How do you grip a surface where a greasy hollow sits among charged side chains and exposed backbone? A binder has to cover the hydrophobic part while giving partners to the polar groups it takes out of water. That was the problem posed by the PpiC domain of the chaperone SurA from Buchnera aphidicola subsp. Acyrthosiphon pisum.

The target had this sequence: VTEFYMQHCLIKPSVILTNTEAKKKIFNIYENIKKGIYTFDDAVKNLSDDYYSSNKKGDLGWISKESLGFDLNKKFLILDKNEISEPVKSNWGWHIFKILD

The starting binder was this antibody Fv: VH: EVQLVESGGGLVQPGGSLRLSCAASGFTISDYAMNWVRQAPGKGLEWVGEIADEDSGGTTHYAESVKGRFTISRDDSKNSLYLQMNSLKTEDTAVYYCARGLGGGDYYDGPSDLMNPWGQGTTVTVSS VL: DIVMTQTPLSLSVTPGQPASISCKSSQSVSNFEKMDLLNWVLQKPGQSPQRLIYEASKRDSGVPDRFSGSGSGTDFTLKISRVEAEDVGVYYCMQSLQGYTFGQGTKLEIK

Here is the predicted structure of the unmutated complex.
Amino acid sequence: VTEFYMQHCLIKPSVILTNTEAKKKIFNIYENIKKGIYTFDDAVKNLSDDYYSSNKKGDLGWISKESLGFDLNKKFLILDKNEISEPVKSNWGWHIFKILD
Amino acid sequence: EVQLVESGGGLVQPGGSLRLSCAASGFTISDYAMNWVRQAPGKGLEWVGEIADEDSGGTTHYAESVKGRFTISRDDSKNSLYLQMNSLKTEDTAVYYCARGLGGGDYYDGPSDLMNPWGQGTTVTVSS
Amino acid sequence: DIVMTQTPLSLSVTPGQPASISCKSSQSVSNFEKMDLLNWVLQKPGQSPQRLIYEASKRDSGVPDRFSGSGSGTDFTLKISRVEAEDVGVYYCMQSLQGYTFGQGTKLEIK
Repeated sequence: VTEFYMQHCLIKPSVILTNTEAKKKIFNIYENIKKGIYTFDDAVKNLSDDYYSSNKKGDLGWISKESLGFDLNKKFLILDKNEISEPVKSNWGWHIFKILD
Repeated sequence: EVQLVESGGGLVQPGGSLRLSCAASGFTISDYAMNWVRQAPGKGLEWVGEIADEDSGGTTHYAESVKGRFTISRDDSKNSLYLQMNSLKTEDTAVYYCARGLGGGDYYDGPSDLMNPWGQGTTVTVSS
Repeated sequence: DIVMTQTPLSLSVTPGQPASISCKSSQSVSNFEKMDLLNWVLQKPGQSPQRLIYEASKRDSGVPDRFSGSGSGTDFTLKISRVEAEDVGVYYCMQSLQGYTFGQGTKLEIK
């Protein structure tokens, strides 16, 4: 498979939220999803900083393997369909990813 | 002032080993991906490898030409980057540069730090 | 591996005239967040490389506005609107999506 159908929840550091604070926030979101306090879809809708996708279940659409870089490619190889990733940092912030296909 | 200074280059025989250092000042090295790039005499630039920032897990990636022979590491207490080169070949002869990559703050203050700055370079000569 | 191909490999320009350098990648250098991770680096004679352009079109601080980058996906261009003597050196394009890969370099000289 050369493409993934993906969703994400993004916490974006900014002038008012440091990288360390964003990291703490995304890890807290991850733990709350794993504990069942709320769902991934709930987190995306209510907590994601990617406002383009937050009302679309975090949809990123079809993303080529080649567009992901080294670290994400490794992490996605071991992720089951519909399983959420552990928090992952990219150029734009901290993500929790979910692969649907 | 943000600055990178390489050292440790020299003359070594094929099959030998050499360790390069890159001292960083003006920024915290563990906050950034750090890179080694080399330039053989009269040739263009060739990426050697990277070590990711601490928040990304500090993982390393290497060009195929050096994989298994070179190891990148970082010592946060000395704010320094290292390149351990083993099983050296004559084609490893080059000026070696360290260069700062993306960091935890870059995509929030602007994406200005990728391959900026570069050090002055240190020369490695592999010759029998 | 993503191969970066530059044309021309050598360019001789009369001062004050424009210059244009093409860079093509063997596959898209756009990341999943729709940013083109294409950079332009200049190595002046006897100096370390230094970046001029990042994300295809964004100038680094201190880079004169006569330098401009454009393009997307696999096709990129660096333009110098009015070449000056201080612009001599070797220009490299570099992708930063999967590791880093440099083009062969373009040597810019003044006629």

Every structure and binding effect here was predicted by a model, and none was measured. Binder residues carry HC or LC for the heavy or light chain, target residues carry no prefix, and numbering is sequential along each chain.

In round one, our model estimated that LC K34->R did not change binding. The lysine had no stable partner, and the arginine only grazed W92. The starting design remained the current lead.

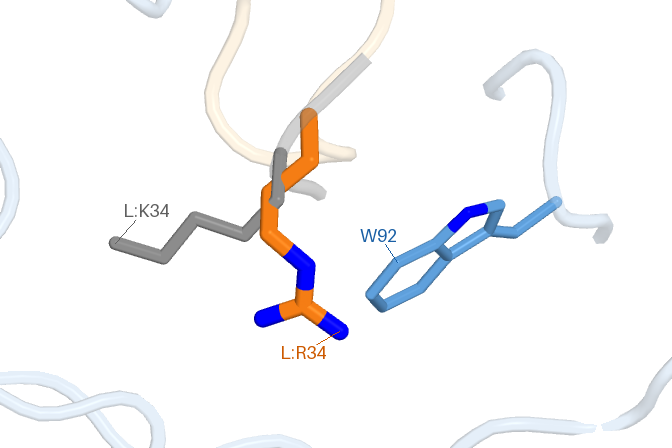
LC K34->R beside W92, with the old side chain gray, the new one orange and the target's residues blue. Throughout, dashed lines are the polar contacts of just the one model drawn; only those that persist from model to model count as bonds in the text.

I'd call round two's HC S56->D neutral for predicted binding. The serine had brushed D71 and K89, while the aspartate set a negative charge beside that of D71. The hydrogen bond from HC T59 to D71 went, one from LC E33 to W92 appeared, and the mutation was dropped.

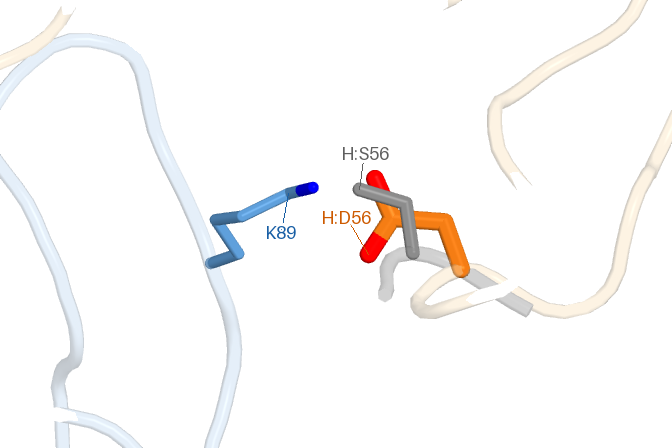
HC S56->D with target K89.

Round three tried HC S56->N, LC F32->L and LC K34->R; binding rose slightly, per the model. The neutral asparagine rested against D71, and the arginine hydrogen-bonded to the L60 backbone. LC F32 had spread across the hollow, including L60, L68 and L72, whereas the smaller leucine kept only I63 and F97. The credit could not be divided, and all three entered the current lead.

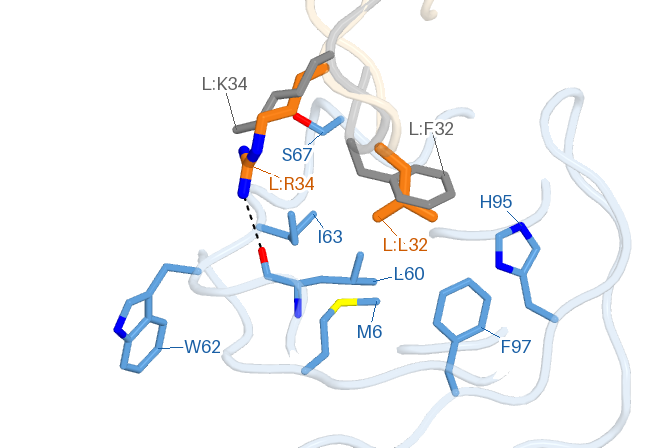
LC F32->L and LC K34->R among L60, W62, I63 and F97.

Predicted binding after LC Q98->N, in round four, was on par with that of the current lead. The glutamine had leaned on F70, and the shorter amide merely skimmed it and its neighbours. New heavy-chain hydrogen bonds may have compensated, but the glutamine stayed.

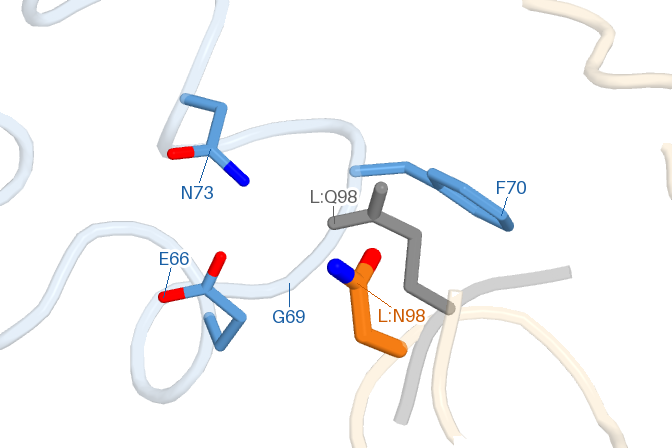
LC Q98->N near E66, G69, F70 and N73.

A note on round five's HC Y107->F: computed binding stayed put. The tyrosine had lightly touched several residues, and without its hydroxyl the ring settled against N19. That hydroxyl apparently contributed little, and the lead was unchanged.

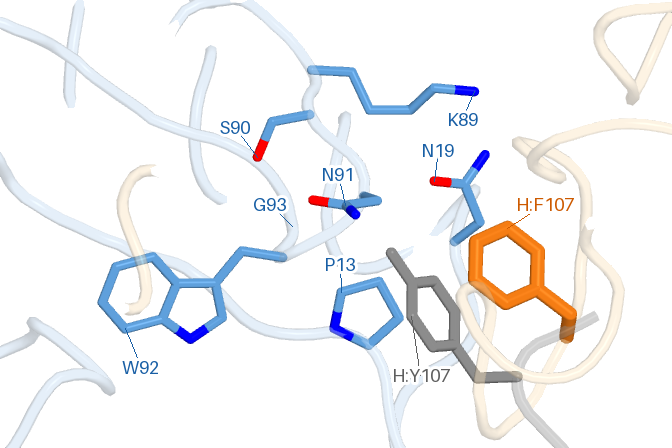
HC Y107->F near P13, N19, K89 and N91.

Modelled affinity after LC E33->T, in round six, stood below that of the current lead. The glutamate had lain against W92, while threonine only brushed H8, D50 and Y52. The binder shifted, losing the HC D55 salt bridge to K89 and the LC R34 bond to L60. Perhaps a short, branched side chain lacked the reach needed here, and it was discarded.

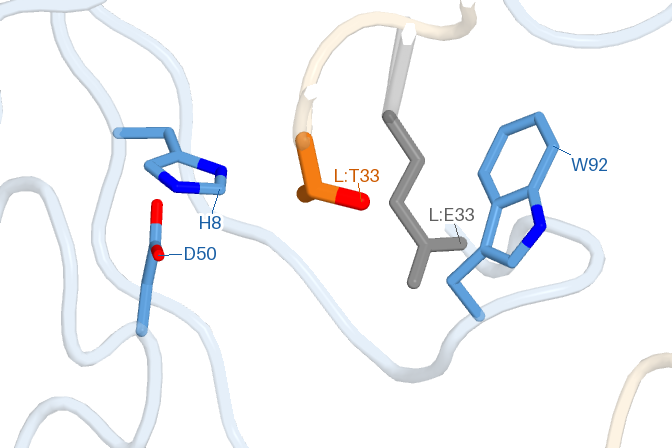
LC E33->T with H8, D50 and W92.

In round seven, our model estimated that HC E50->Y, HC G104->D and LC E33->I together diminished binding sharply. HC E50 had contacted F70, LC E33 had contacted W92, and the glycine had no regular partner. The variant could not be placed on the target with confidence, so no new contacts explained the loss. None was kept.

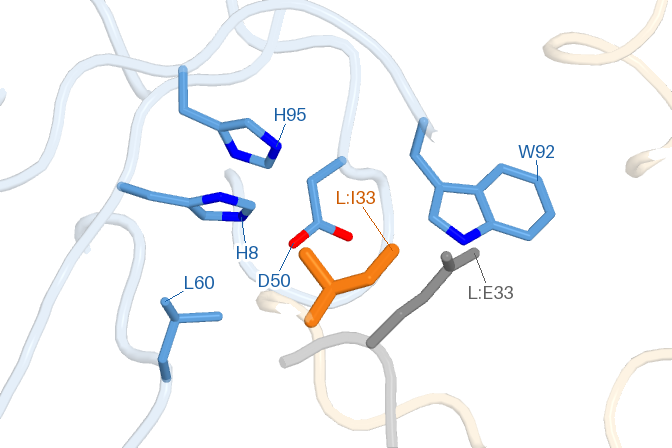
LC E33->I with H8, D50, L60, W92 and H95.

I'd call round eight's HC D106->P with LC N31->L a winner for predicted binding. LC N31 had only grazed S67, but leucine nestled against L68 and N91, while neighbouring LC L32 traded I63 for L72. The proline replaced an unpartnered aspartate and lightly met T18 and T20. Extra nonpolar burial or a stiffer heavy-chain loop could have been responsible, and both mutations joined the current lead.

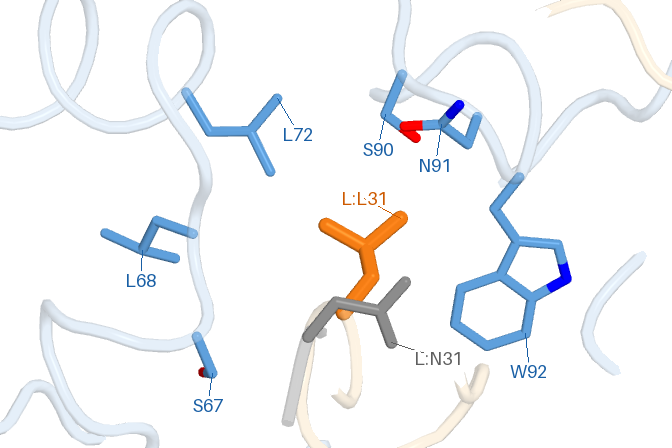
LC N31->L among S67, L68, L72 and N91.

Round nine tried LC E33->Q; binding rose, according to the model. By then the glutamate lay against I63. Glutamine kept that contact and added hydrogen bonds to the backbone of W62 and S64. An amide can donate hydrogen bonds to backbone carbonyls, which a carboxylate cannot, and that likely explained the gain. This became the current lead.

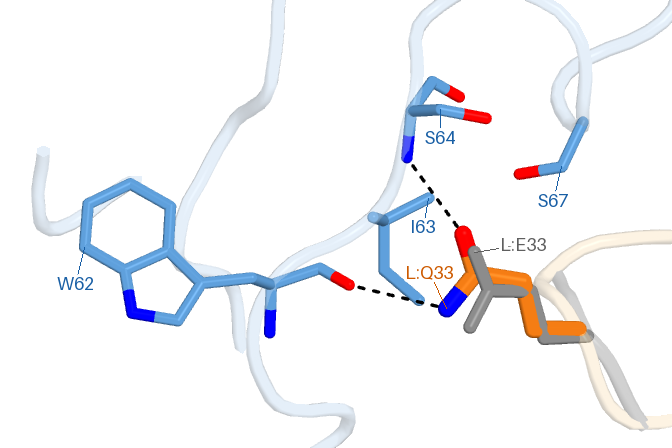
LC E33->Q beside W62, I63, S64 and S67.

In round ten, expected binding after HC G105->H, HC Y108->M and HC L114->H matched that of the current lead. HC H105 exchanged the glycine's backbone bonds with T20 for a hydrogen bond to N91. Methionine gave up the tyrosine's seat on P13, S14 and V15, though HC Y107 picked up P13, and HC position 114 stayed out of contact. The loop seemed to find an equivalent arrangement, and the lead stood.

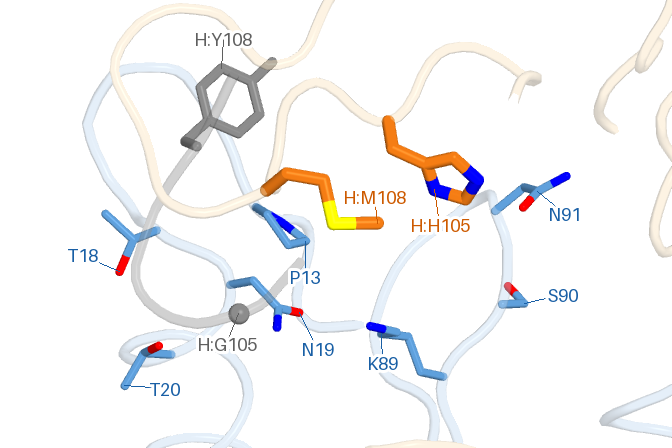
HC Y108->M and HC G105->H near P13, N19, T20 and N91.

As for round eleven's HC D53->W with HC G105->Q, predicted binding hardly moved. The salt bridge from HC D53 to K89 gave way to tryptophan lying across K89, S90 and N91, and the glutamine lost the glycine's hold on T20. Buried surface may have paid for the missing polar bonds. Neither was adopted.

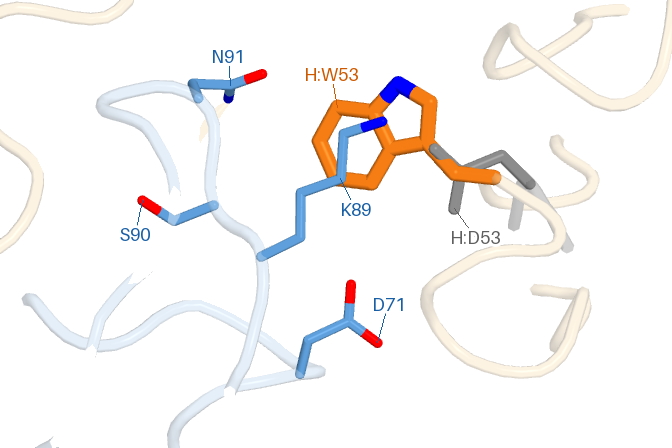
HC D53->W with D71, K89, S90 and N91.

Computed affinity after HC T59->E, in round twelve, stood level with that of the current lead. A glancing contact with K74 became a salt bridge, but such a pair often earns little more than it costs to strip water from the charges. The threonine remained.

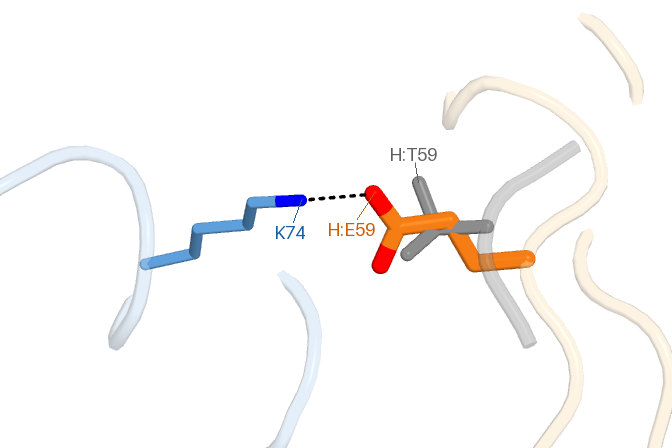
HC T59->E with target K74.

In round thirteen, our model estimated that HC N56->S with LC Q33->A diminished binding. Serine lost the asparagine's hydrogen bond to D71, and alanine lost the glutamine's bonds to W62 and S64. The HC D53 salt bridge also disappeared. This fitted the value of LC Q33 seen earlier, though either mutation could have contributed, and both amides stayed.

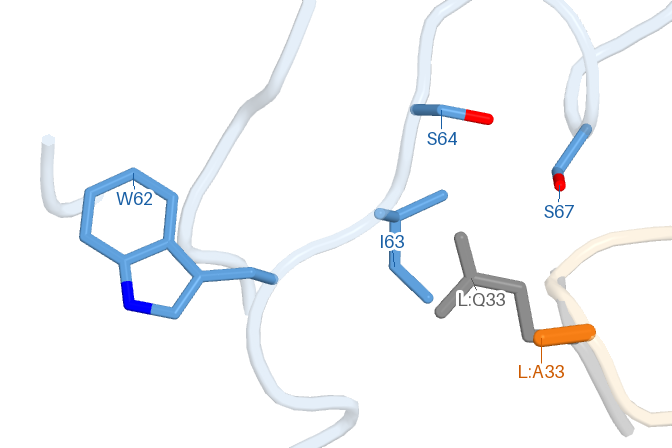
LC Q33->A beside W62, I63, S64 and S67.

I'd call round fourteen's LC L32->F a heavy loser for predicted binding. Leucine had touched L60, L72, W92 and F97, and the ring kept all of these while adding I63, L68 and H95. Yet HC D55 lost its salt bridge to K89, and HC N56 its bond to D71. My inference was that the bulkier ring disturbed how the heavy chain sat. Its removal in round three had accompanied only a slight gain, so the penalty may have depended on the since-altered loop. Leucine stayed.

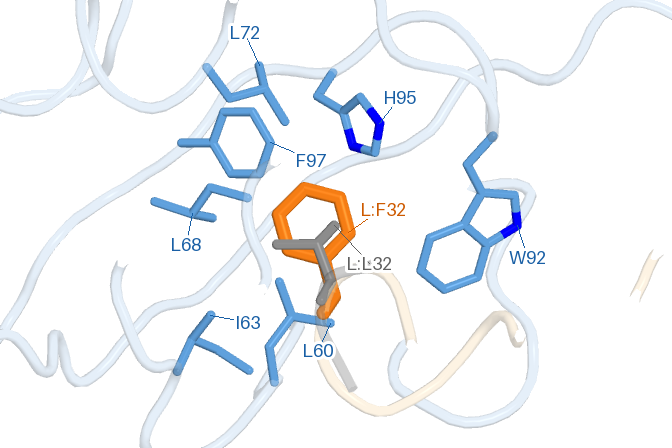
LC L32->F among L60, I63, L68, L72, W92 and F97.

Round fifteen tried HC L102->T; binding held steady, per the model. The leucine's contact with S90 and N91 was replaced by a hydrogen bond from the threonine's backbone to N91. It looked like an even trade and was not carried forward.

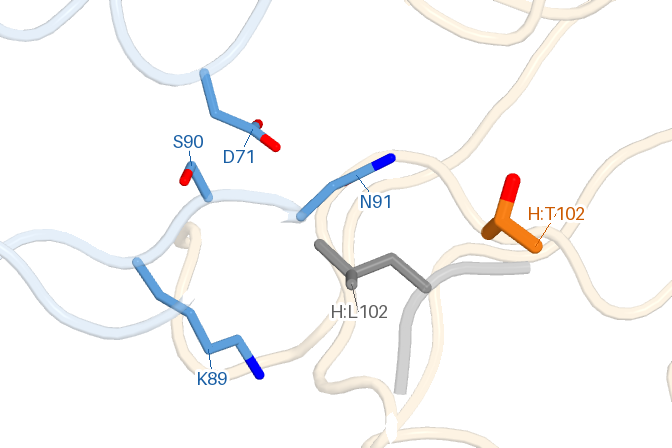
HC L102->T near D71, K89, S90 and N91.

In round sixteen, predicted binding after HC E50->I and HC G105->S was worse than that of the current lead. Isoleucine still met F70, as glutamate had, while serine lost the glycine's bonds to T20. Bonds to D71 and L60 vanished elsewhere. Since other replacements of HC G105 had been tolerated, I suspected the isoleucine, but it was never tested alone. Both were dropped.

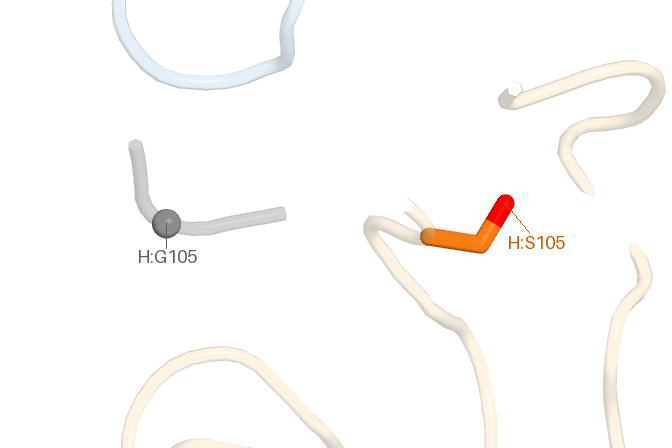
HC G105->S, with the old binder laid onto the new pose and no target residue near enough to draw.

On round seventeen's LC Q27->N with LC L97->V, computed binding went down. Both side chains became shorter: the asparagine scarcely reached E66, where glutamine had rested, and valine kept S67 but lost G69. The binder shifted and HC N56 let go of D71. Reach along this edge may have helped to seat the antibody, and the lead kept its longer residues.

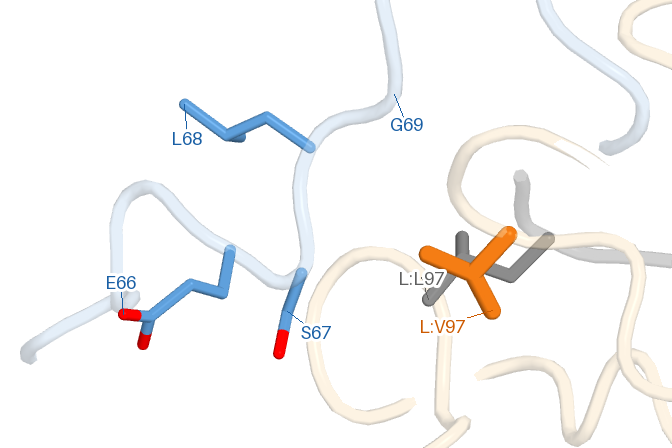
LC L97->V along E66, S67, L68 and G69.

Modelled affinity after HC G105->F, in round eighteen, stood level with that of the current lead. The backbone bonds to T20 gave way to a ring lying against P13, N19, K89 and G93. Once more this loop seemed to swap partners at no net profit, and the glycine stayed.

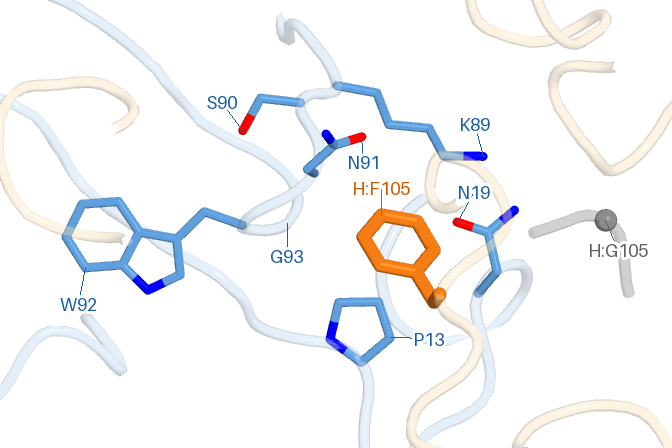
HC G105->F near P13, N19, K89 and G93, with the old binder laid onto the new pose.

The best design was therefore the lead from round nine, carrying HC S56->N, HC D106->P, LC N31->L, LC F32->L, LC E33->Q and LC K34->R. It was predicted to bind far better than the start, with a confidently modelled interface.

Its sequence was: VH: EVQLVESGGGLVQPGGSLRLSCAASGFTISDYAMNWVRQAPGKGLEWVGEIADEDNGGTTHYAESVKGRFTISRDDSKNSLYLQMNSLKTEDTAVYYCARGLGGGPYYDGPSDLMNPWGQGTTVTVSS VL: DIVMTQTPLSLSVTPGQPASISCKSSQSVSLLQRMDLLNWVLQKPGQSPQRLIYEASKRDSGVPDRFSGSGSGTDFTLKISRVEAEDVGVYYCMQSLQGYTFGQGTKLEIK

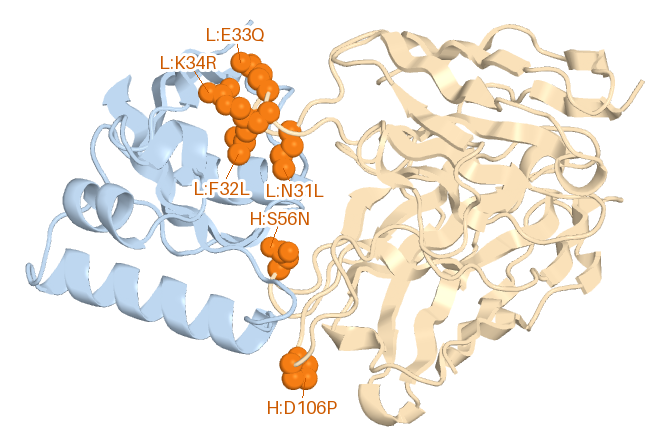
The final complex, with the target pale blue, the binder pale orange and side chains that differ from the start as orange spheres.

So what did this target want? The predictions favored a first light-chain loop with leucine at LC 32 in the hydrophobic hollow and a long, neutral hydrogen-bond donor at LC 33 for the backbone of W62 and S64. Those two had the clearest individual support. LC L31, LC R34 reaching the L60 backbone, HC P106 and HC N56 beside D71 helped only as members of groups. Around them, HC D53 and HC D55 supplied acids for K89 and K23, while HC W47, HC E50 and HC H61 surrounded F70.

The predictions argued against phenylalanine at LC 32 in the finished loop and short or branched residues at LC 33, and less certainly against hydrophobic replacements at HC 50 or shortening LC Q27 and LC L97 together. Most changes in the third heavy-chain loop merely exchanged contacts, and an extra salt bridge to K74 bought nothing. Above all, the model favored filling the hollow in a way that left the surrounding polar bonds intact.